# A minibinder interface on an archaeal CoA-binding domain

A phenylalanine at the end of a helix, flanked by aspartates, is the most distinctive residue of this site on an archaeal CoA-binding domain-containing protein. The binder is a 73-residue minibinder that meets the site with two helices. All structures and outcomes here are computed, reflecting a model's judgement of the interface rather than any measurement.

Target sequence: MQTLKDLPQETAIEHCIEMKNIALIGISPLPESASYQDLKGMLERGYTIHLVNPSLSKRGIKILGLNVYSSMVEIEDVVEVVNLHVATEDVGKWMDDLSERMERHGDIGAIWFEPNIDPAQYLEDAYDFGWMVITEVCILSEIKKADAGHNNAEIRP

Starting binder: MEEERERERERERERELFRIFFEALREARREIPKRVGKVENGEDRREIFRERMRERTEPLFQEFMEAMRKIRQ

This is the structural model for those sequences.
Amino acid sequence: MQTLKDLPQETAIEHCIEMKNIALIGISPLPESASYQDLKGMLERGYTIHLVNPSLSKRGIKILGLNVYSSMVEIEDVVEVVNLHVATEDVGKWMDDLSERMERHGDIGAIWFEPNIDPAQYLEDAYDFGWMVITEVCILSEIKKADAGHNNAEIRP
Amino acid sequence: MEEERERERERERERELFRIFFEALREARREIPKRVGKVENGEDRREIFRERMRERTEPLFQEFMEAMRKIRQ
């Protein structure tokens, strides 16, 4: 077996949310947006988030006090999970940027496609990088589910 | 009760296996040469890098999946 594609998604989710260093590609400055709400929820839960959006980066905009990068290769800190909040037609260019990140740093272990993205064209490439791949579910929703299980004493029995 | 405790031990072994595996992957990936040469388009660059990555990481995937199968037994 050369890749993680046979790993059940529930298992991949469980281990992915243990990786605390996340790059959020496609951050929106609008508080009502899914990406902004995901960012806020993850920061509240102790995740380290690096924000990527070329438009916002060019304008020098900060979101919740965080800088916004124009590309994945600009992020000097470790990145373990990439969370995509971009339109399906834009995924290909981000896969190119992520390939460059892997060549320089090799630190990414998972890619998380938010529910509105059609990931089919990219799954084979993602698995070939050795990543866990998560689709069809919201990253913050899964983190909240894990927190609820931990806090409600369902963890040990 | 016994069944629940066995599931908990299985999950613990699985988590430890994942930690070990991803750390080994990160270390192996750091050893891949950073230059892929002067490839002009991103598709060719990705293909070359994937091939080099596969060569360095394939034994780790094989060991990981074998160990995962043993946990599930």

Each design applies edits to the best design so far, and edited residues always belong to the binder.

## The target's N-terminus and the helix around its H15

The first edit is M65L, in binder helix 2, where the methionine has no lasting contact with the target. Predicted affinity is higher, and the edit is kept. L65 rests against target Q2, while binder R54 and E58 reach target M1 and the Q2 backbone. The less flexible leucine may help settle the target's N-terminus. Farther away, binder E14 gains a hydrogen bond to target H15.

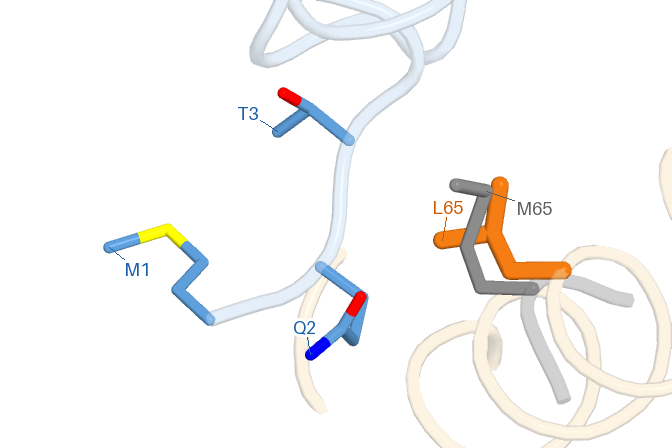
M65L beside target M1, Q2 and T3, with the old side chain gray, the new one orange and target residues blue. Only one of the repeated predictions is pictured each time, with dashes for its possible hydrogen bonds; the text follows the consensus of the predictions, so the two can differ.

R15Y replaces a helix 1 arginine that lies against target E18. Predicted binding is reduced, so R15 stays. The tyrosine contacts target E14 and H15, while binder E14 loses its hydrogen bond to target H15. In this setting, the ring's contacts may not make up for those displaced.

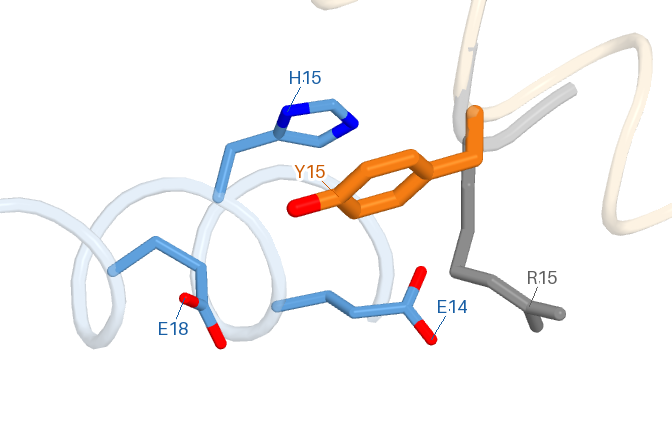
R15Y near target E14, H15 and E18, with the old binder laid onto the new pose.

E14H changes the binder glutamate that hydrogen-bonds to target H15 and sits near the like charge of target E14. By the model, this design is far less likely to bind, and it is dropped. No reliable bound arrangement emerges, so there are no new contacts to explain the result.

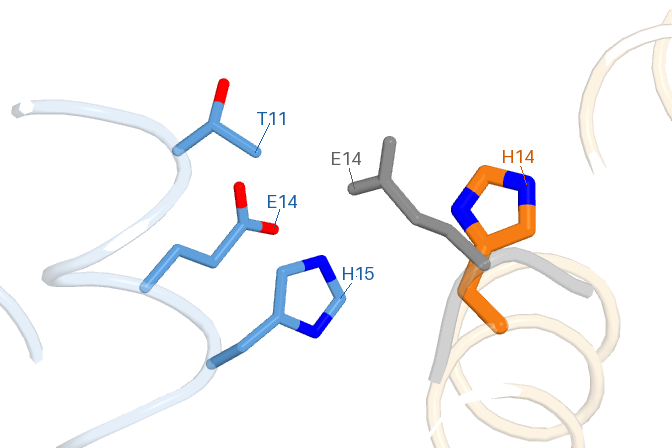
The binder's E14H edit with target T11, E14 and H15.

## The acidic rim and the patch around target M132

R45K+R50K makes two edits in helix 2, where R45 forms salt bridges with target E100 and E103 and R50 leans on target F129. Predicted binding is improved, and both carry forward. The binder shifts: K45 touches target E103, and K50 forms a salt bridge with target D125 while lying along D128 and F129. Binder F22 and L25 also gain contacts with target L7 and L4, respectively. The new salt bridge or the altered seating could be responsible, and neither edit can be credited alone.

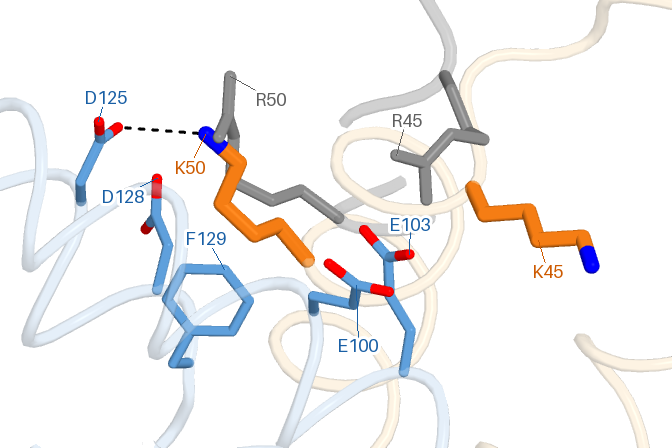
R45K+R50K with target E100, E103, D125, D128 and F129.

P33A replaces a helix 1 proline that touches target E103 and R104. Predicted affinity is higher, making this the best design so far. A33 sits against target H105. Alanine restores the backbone hydrogen-bond donor that proline lacks, so a more regular helix is a plausible reason.

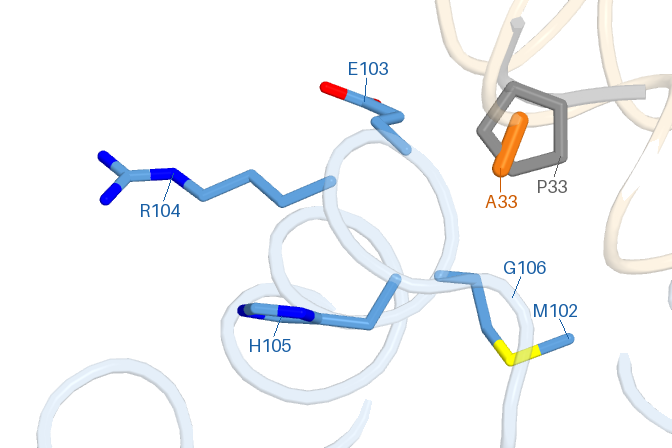
P33A beside the target stretch from M102 to G106.

In F22L+L65F, the old residues are F22 in helix 1, against target M132, and L65, against target Q2. Predicted binding is essentially unchanged, and neither edit is kept. L22 contacts target H15 and M132, and F65 still meets target Q2. Both positions may accept more than one hydrophobic shape, though opposing effects could also cancel.

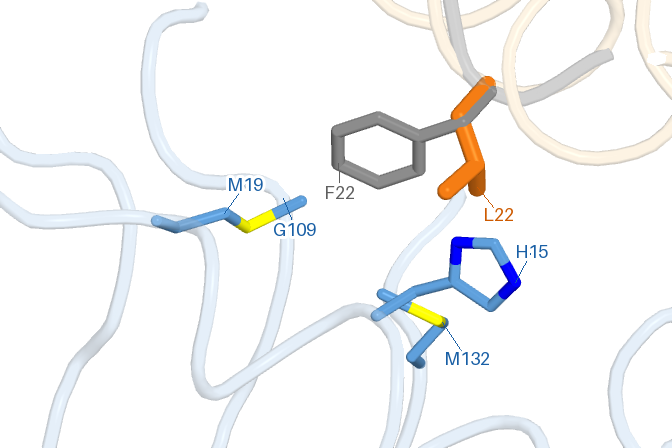
F22L with target H15, M19, G109 and M132.

K50N exchanges the lysine that pairs with target D125 and runs along D128 and F129. Predicted affinity is much lower, so K50 remains. Asparagine reaches only target D128, and binder R46 loses contacts with target D96 and S99. The position probably needs length to cover the aromatic ring and positive charge to complement the aspartates.

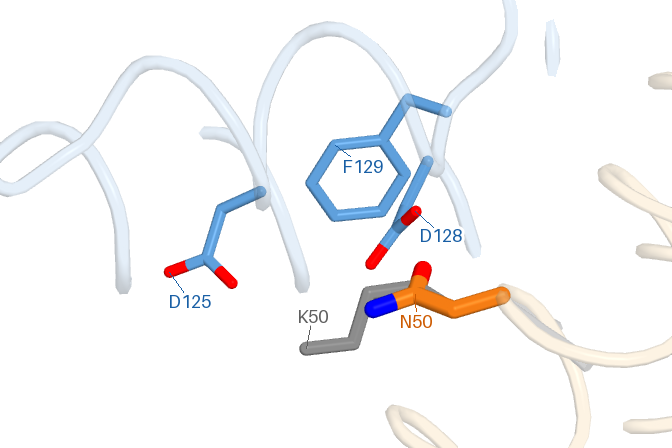
K50N facing target D125, D128 and F129.

## The nonpolar surfaces at target F129 and L7

R19Y+M53H alters both helices: R19 only grazes target H15, while M53 lies on target F129 and G130. Predicted binding is sharply reduced, and the pair is discarded. Y19 finds no stable partner, and H53 keeps the methionine's neighbors. A polar ring may sit poorly against target F129, but the contacts do not reveal which edit is responsible.

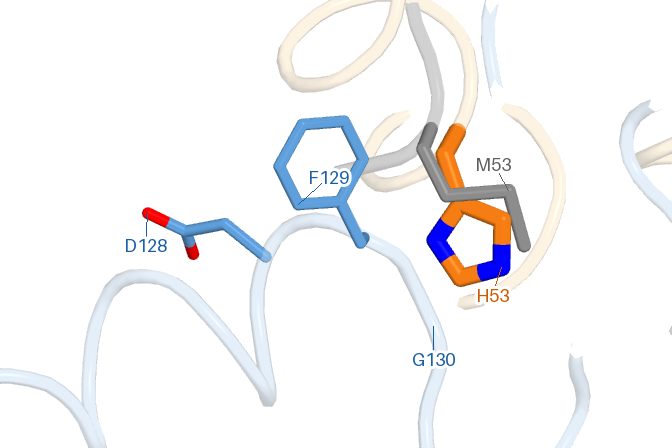
M53H next to target D128, F129 and G130.

F18R+F49K replaces two phenylalanines, F18 in helix 1 against target L7, T11 and H15, and F49 in helix 2 against target M102 and F129. The model makes this design far less likely to bind, and both rings stay. The binder cannot be placed with confidence. Burying charges on two largely nonpolar patches is the likely cost, though its split between the edits is unknown.

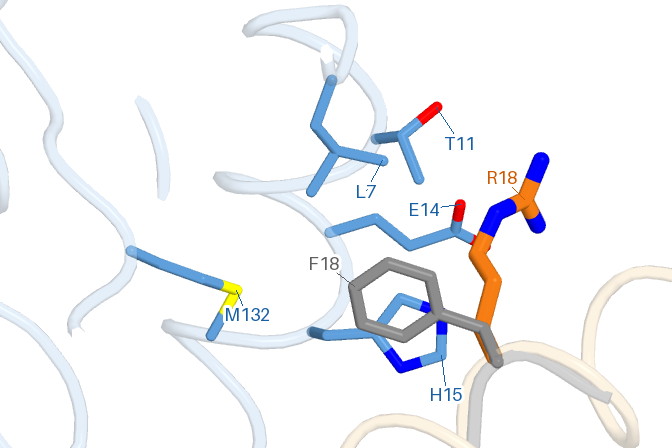
F18R near target L7, T11, H15 and M132, with the variant laid onto the earlier design's pose.

K45Y+F49I changes the lysine touching target E103 and, one turn along, the ring on target M102 and F129. Predicted affinity is much lower, and neither edit carries forward. Y45 and I49 keep those partners, but binder F18 loses target T11 and binder A33 loses target H105. Isoleucine may fill the space less well than a flat ring, although the tyrosine could also contribute.

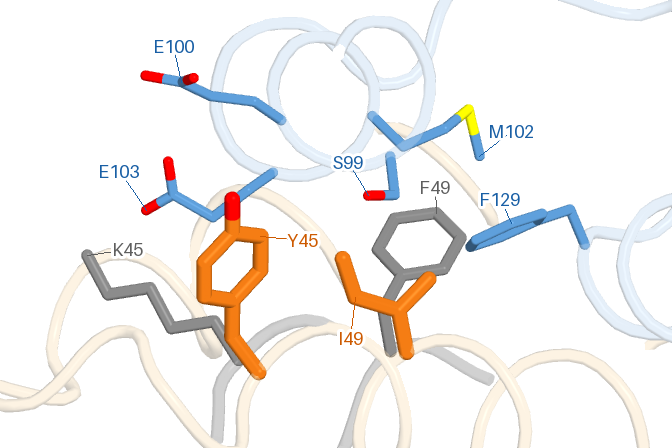
K45Y+F49I with target S99, E100, M102, E103 and F129.

R19H+F49N edits the arginine at the edge of target H15 and the phenylalanine on target M102 and F129. Predicted binding is greatly reduced, so the design is set aside. The binder moves, H19 has no steady partner, and N49 hydrogen-bonds to target S99 and touches E103. These polar contacts probably substitute poorly for the lost hydrophobic packing, though F49N is not tested alone.

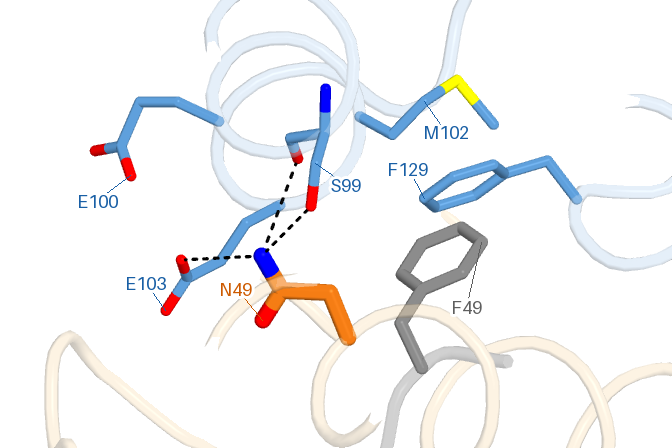
F49N among target S99, M102, E103 and F129.

## The target's N-terminal stretch, H15 and G106 loop

F61W enlarges a helix 2 ring that covers target Q2, T3 and L4. Predicted affinity is about the same, and F61 is retained. Tryptophan contacts target T3 and D6, and binder T57 also reaches target T3. This looks like an even trade of contacts.

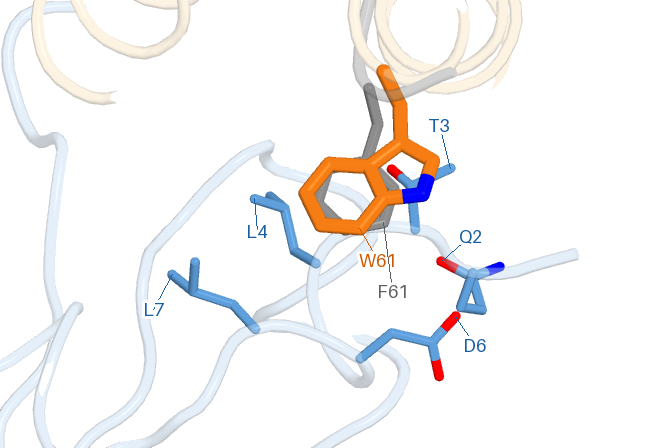
F61W with target Q2, T3, L4, D6 and L7.

R19Q puts a neutral amide in place of the arginine that brushes target H15. Predicted binding is effectively unchanged, and the edit is not adopted. Q19 makes no persistent contact, suggesting that the arginine contributes little here.

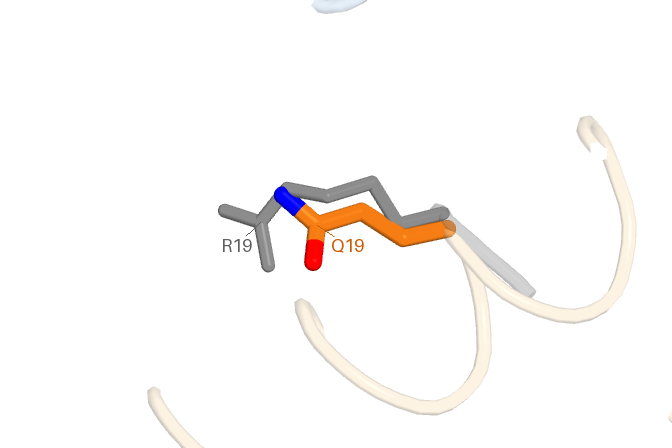
R19Q, with no target residue close enough to be drawn.

R29S shortens a helix 1 arginine that touches target M102 and G106 and hydrogen-bonds to the backbone of target I108 and G130. By the model, the design is about as likely to bind, and R29 stays. Serine hydrogen-bonds to the backbone of target G106 instead, which may offset the lost bonds.

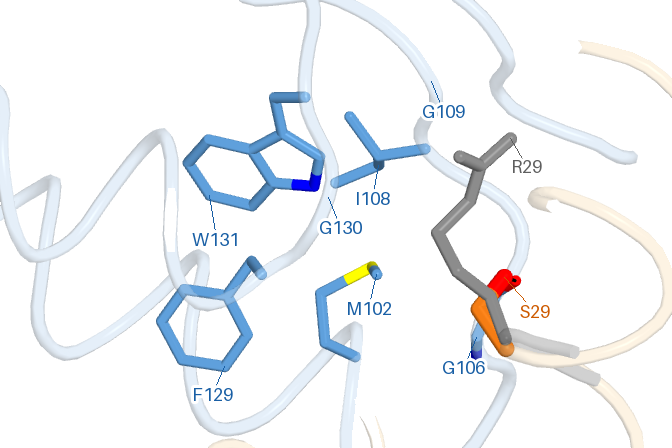
R29S with target M102, G106, I108 and G130.

## The surfaces around target M102 and H15

F49Q changes only the ring resting on target M102 and F129. Predicted affinity is far lower, and F49 remains. Glutamine still touches both residues and adds a hydrogen bond to the backbone of target M102. This isolates position 49, and suggests that a polar side chain cannot replace a broad nonpolar face even when it reaches the same neighbors.

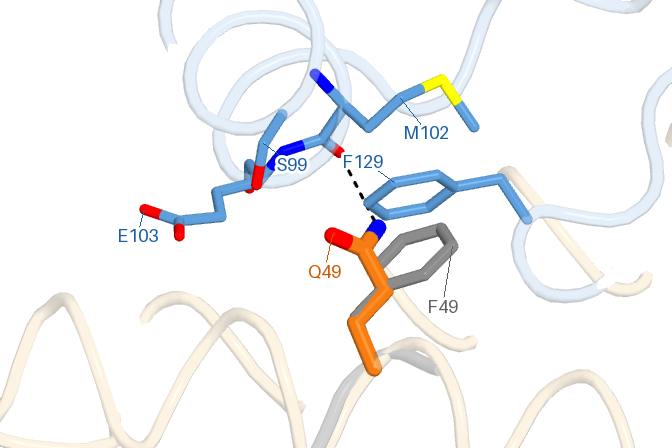
F49Q with target S99, M102, E103 and F129.

R30K+M53A edits R30 in helix 1, which skims target H105 and G106, and M53, which lies on target F129 and G130. There is no clear change in predicted binding, and the pair is not kept. K30 stays peripheral, A53 still touches target F129, and binder R19 gains a salt bridge to target E18. Methionine's bulk seems dispensable, so any harm from the earlier M53H more likely comes from what histidine introduces.

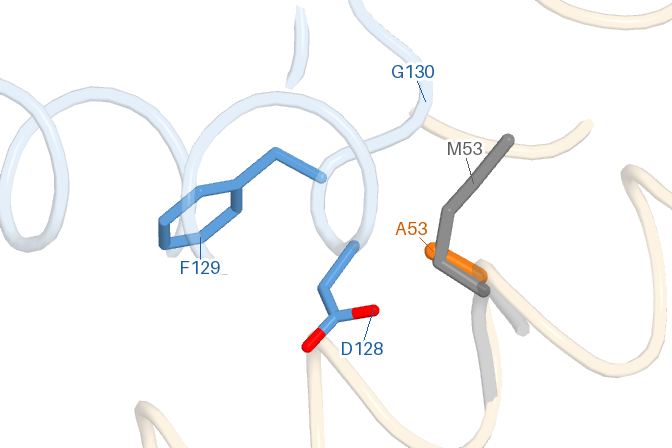
M53A beside target D128, F129 and G130.

R46K+F49N replaces the ring on target M102 and F129 together with a helix 2 arginine that forms a salt bridge to target D96 and hydrogen-bonds to S99. Predicted binding is reduced, and both edits are dropped. The binder shifts, leaving K46 just within reach of target E103 and N49 without a steady partner. Loss of the ring again offers a likely reason. The contacts do not explain why the drop is smaller than with R19H+F49N.

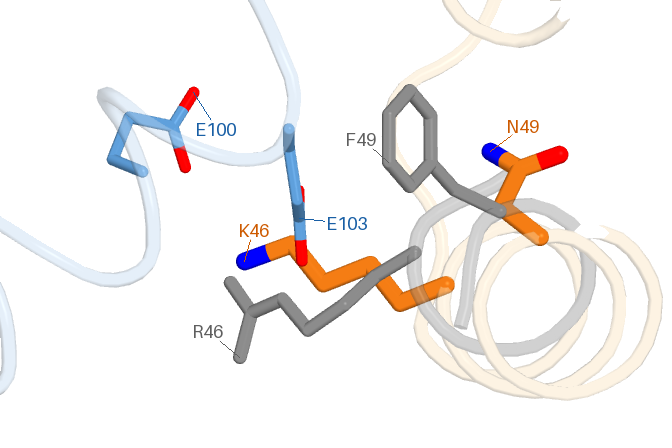
R46K+F49N near target E100 and E103, with the old binder laid onto the new pose.

R15Y+R19Q replaces two arginines one turn apart, with R15 now only grazing target E14 and H15, and R19 grazing target H15. Predicted affinity is higher, and both edits are kept. Y15 lies against target E14 and H15, Q19 hydrogen-bonds to that histidine, and binder F61 gains target L7. Separately, R15Y lowers predicted affinity and R19Q leaves it level, so the two may cooperate around target H15. However, R15Y alone is tested on an earlier binder, and the intervening edits could also matter.

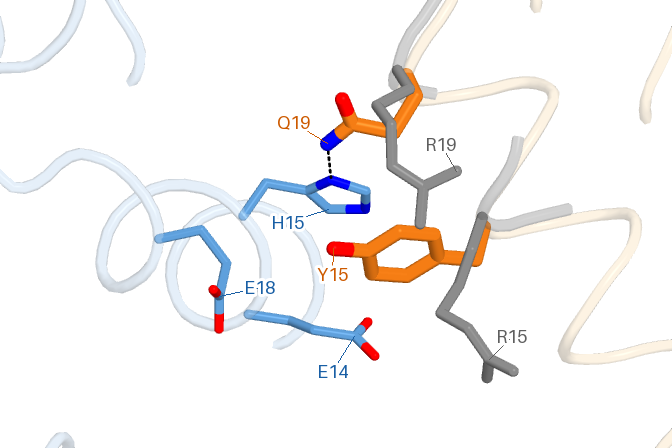
R15Y+R19Q with target E14, H15 and E18.

## The whole interface

The best design overall carries R15Y+R19Q+P33A+R45K+R50K+M65L. Its predicted affinity is much higher than the starting binder's, and its interface is modelled with confidence.

Final binder: MEEEREREREREREYELFQIFFEALREARREIAKRVGKVENGEDKREIFKERMRERTEPLFQEFLEAMRKIRQ

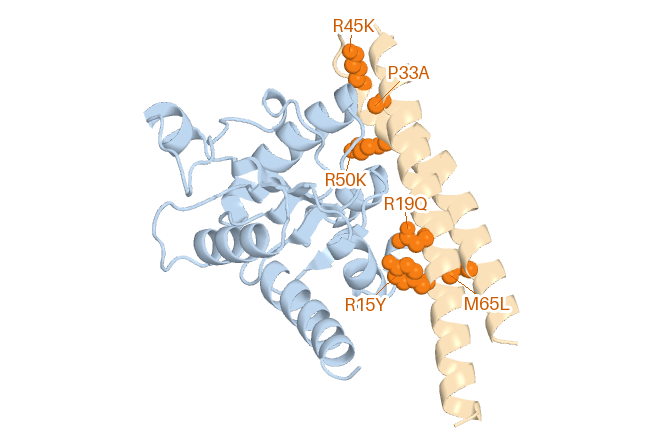
The final complex, with the target pale blue, the binder pale orange and side chains that differ from the start as orange spheres.

The predictions favor hydrophobic anchors on both binder helices. The clearest is F49, on target M102 and F129: every design that replaces it has lower predicted affinity. Binder F18 covers target L7, T11, H15 and M132 and probably serves a similar role, though it is never edited alone. At the target's N-terminus, the model favors leucine over methionine at binder position 65 and accepts either phenylalanine or tryptophan at 61.

Around these anchors, the predictions favor a long, positive side chain at binder position 50 to reach target D125, alanine over proline at binder position 33, and binder Y15 together with Q19 against target H15. Binder positions 22, 29, 30 and 53 appear to tolerate some smaller side chains. The changes to avoid, by the model, are polar or charged replacements for the anchoring rings, asparagine at binder position 50, histidine at 14, and the pairs R19Y+M53H and K45Y+F49I.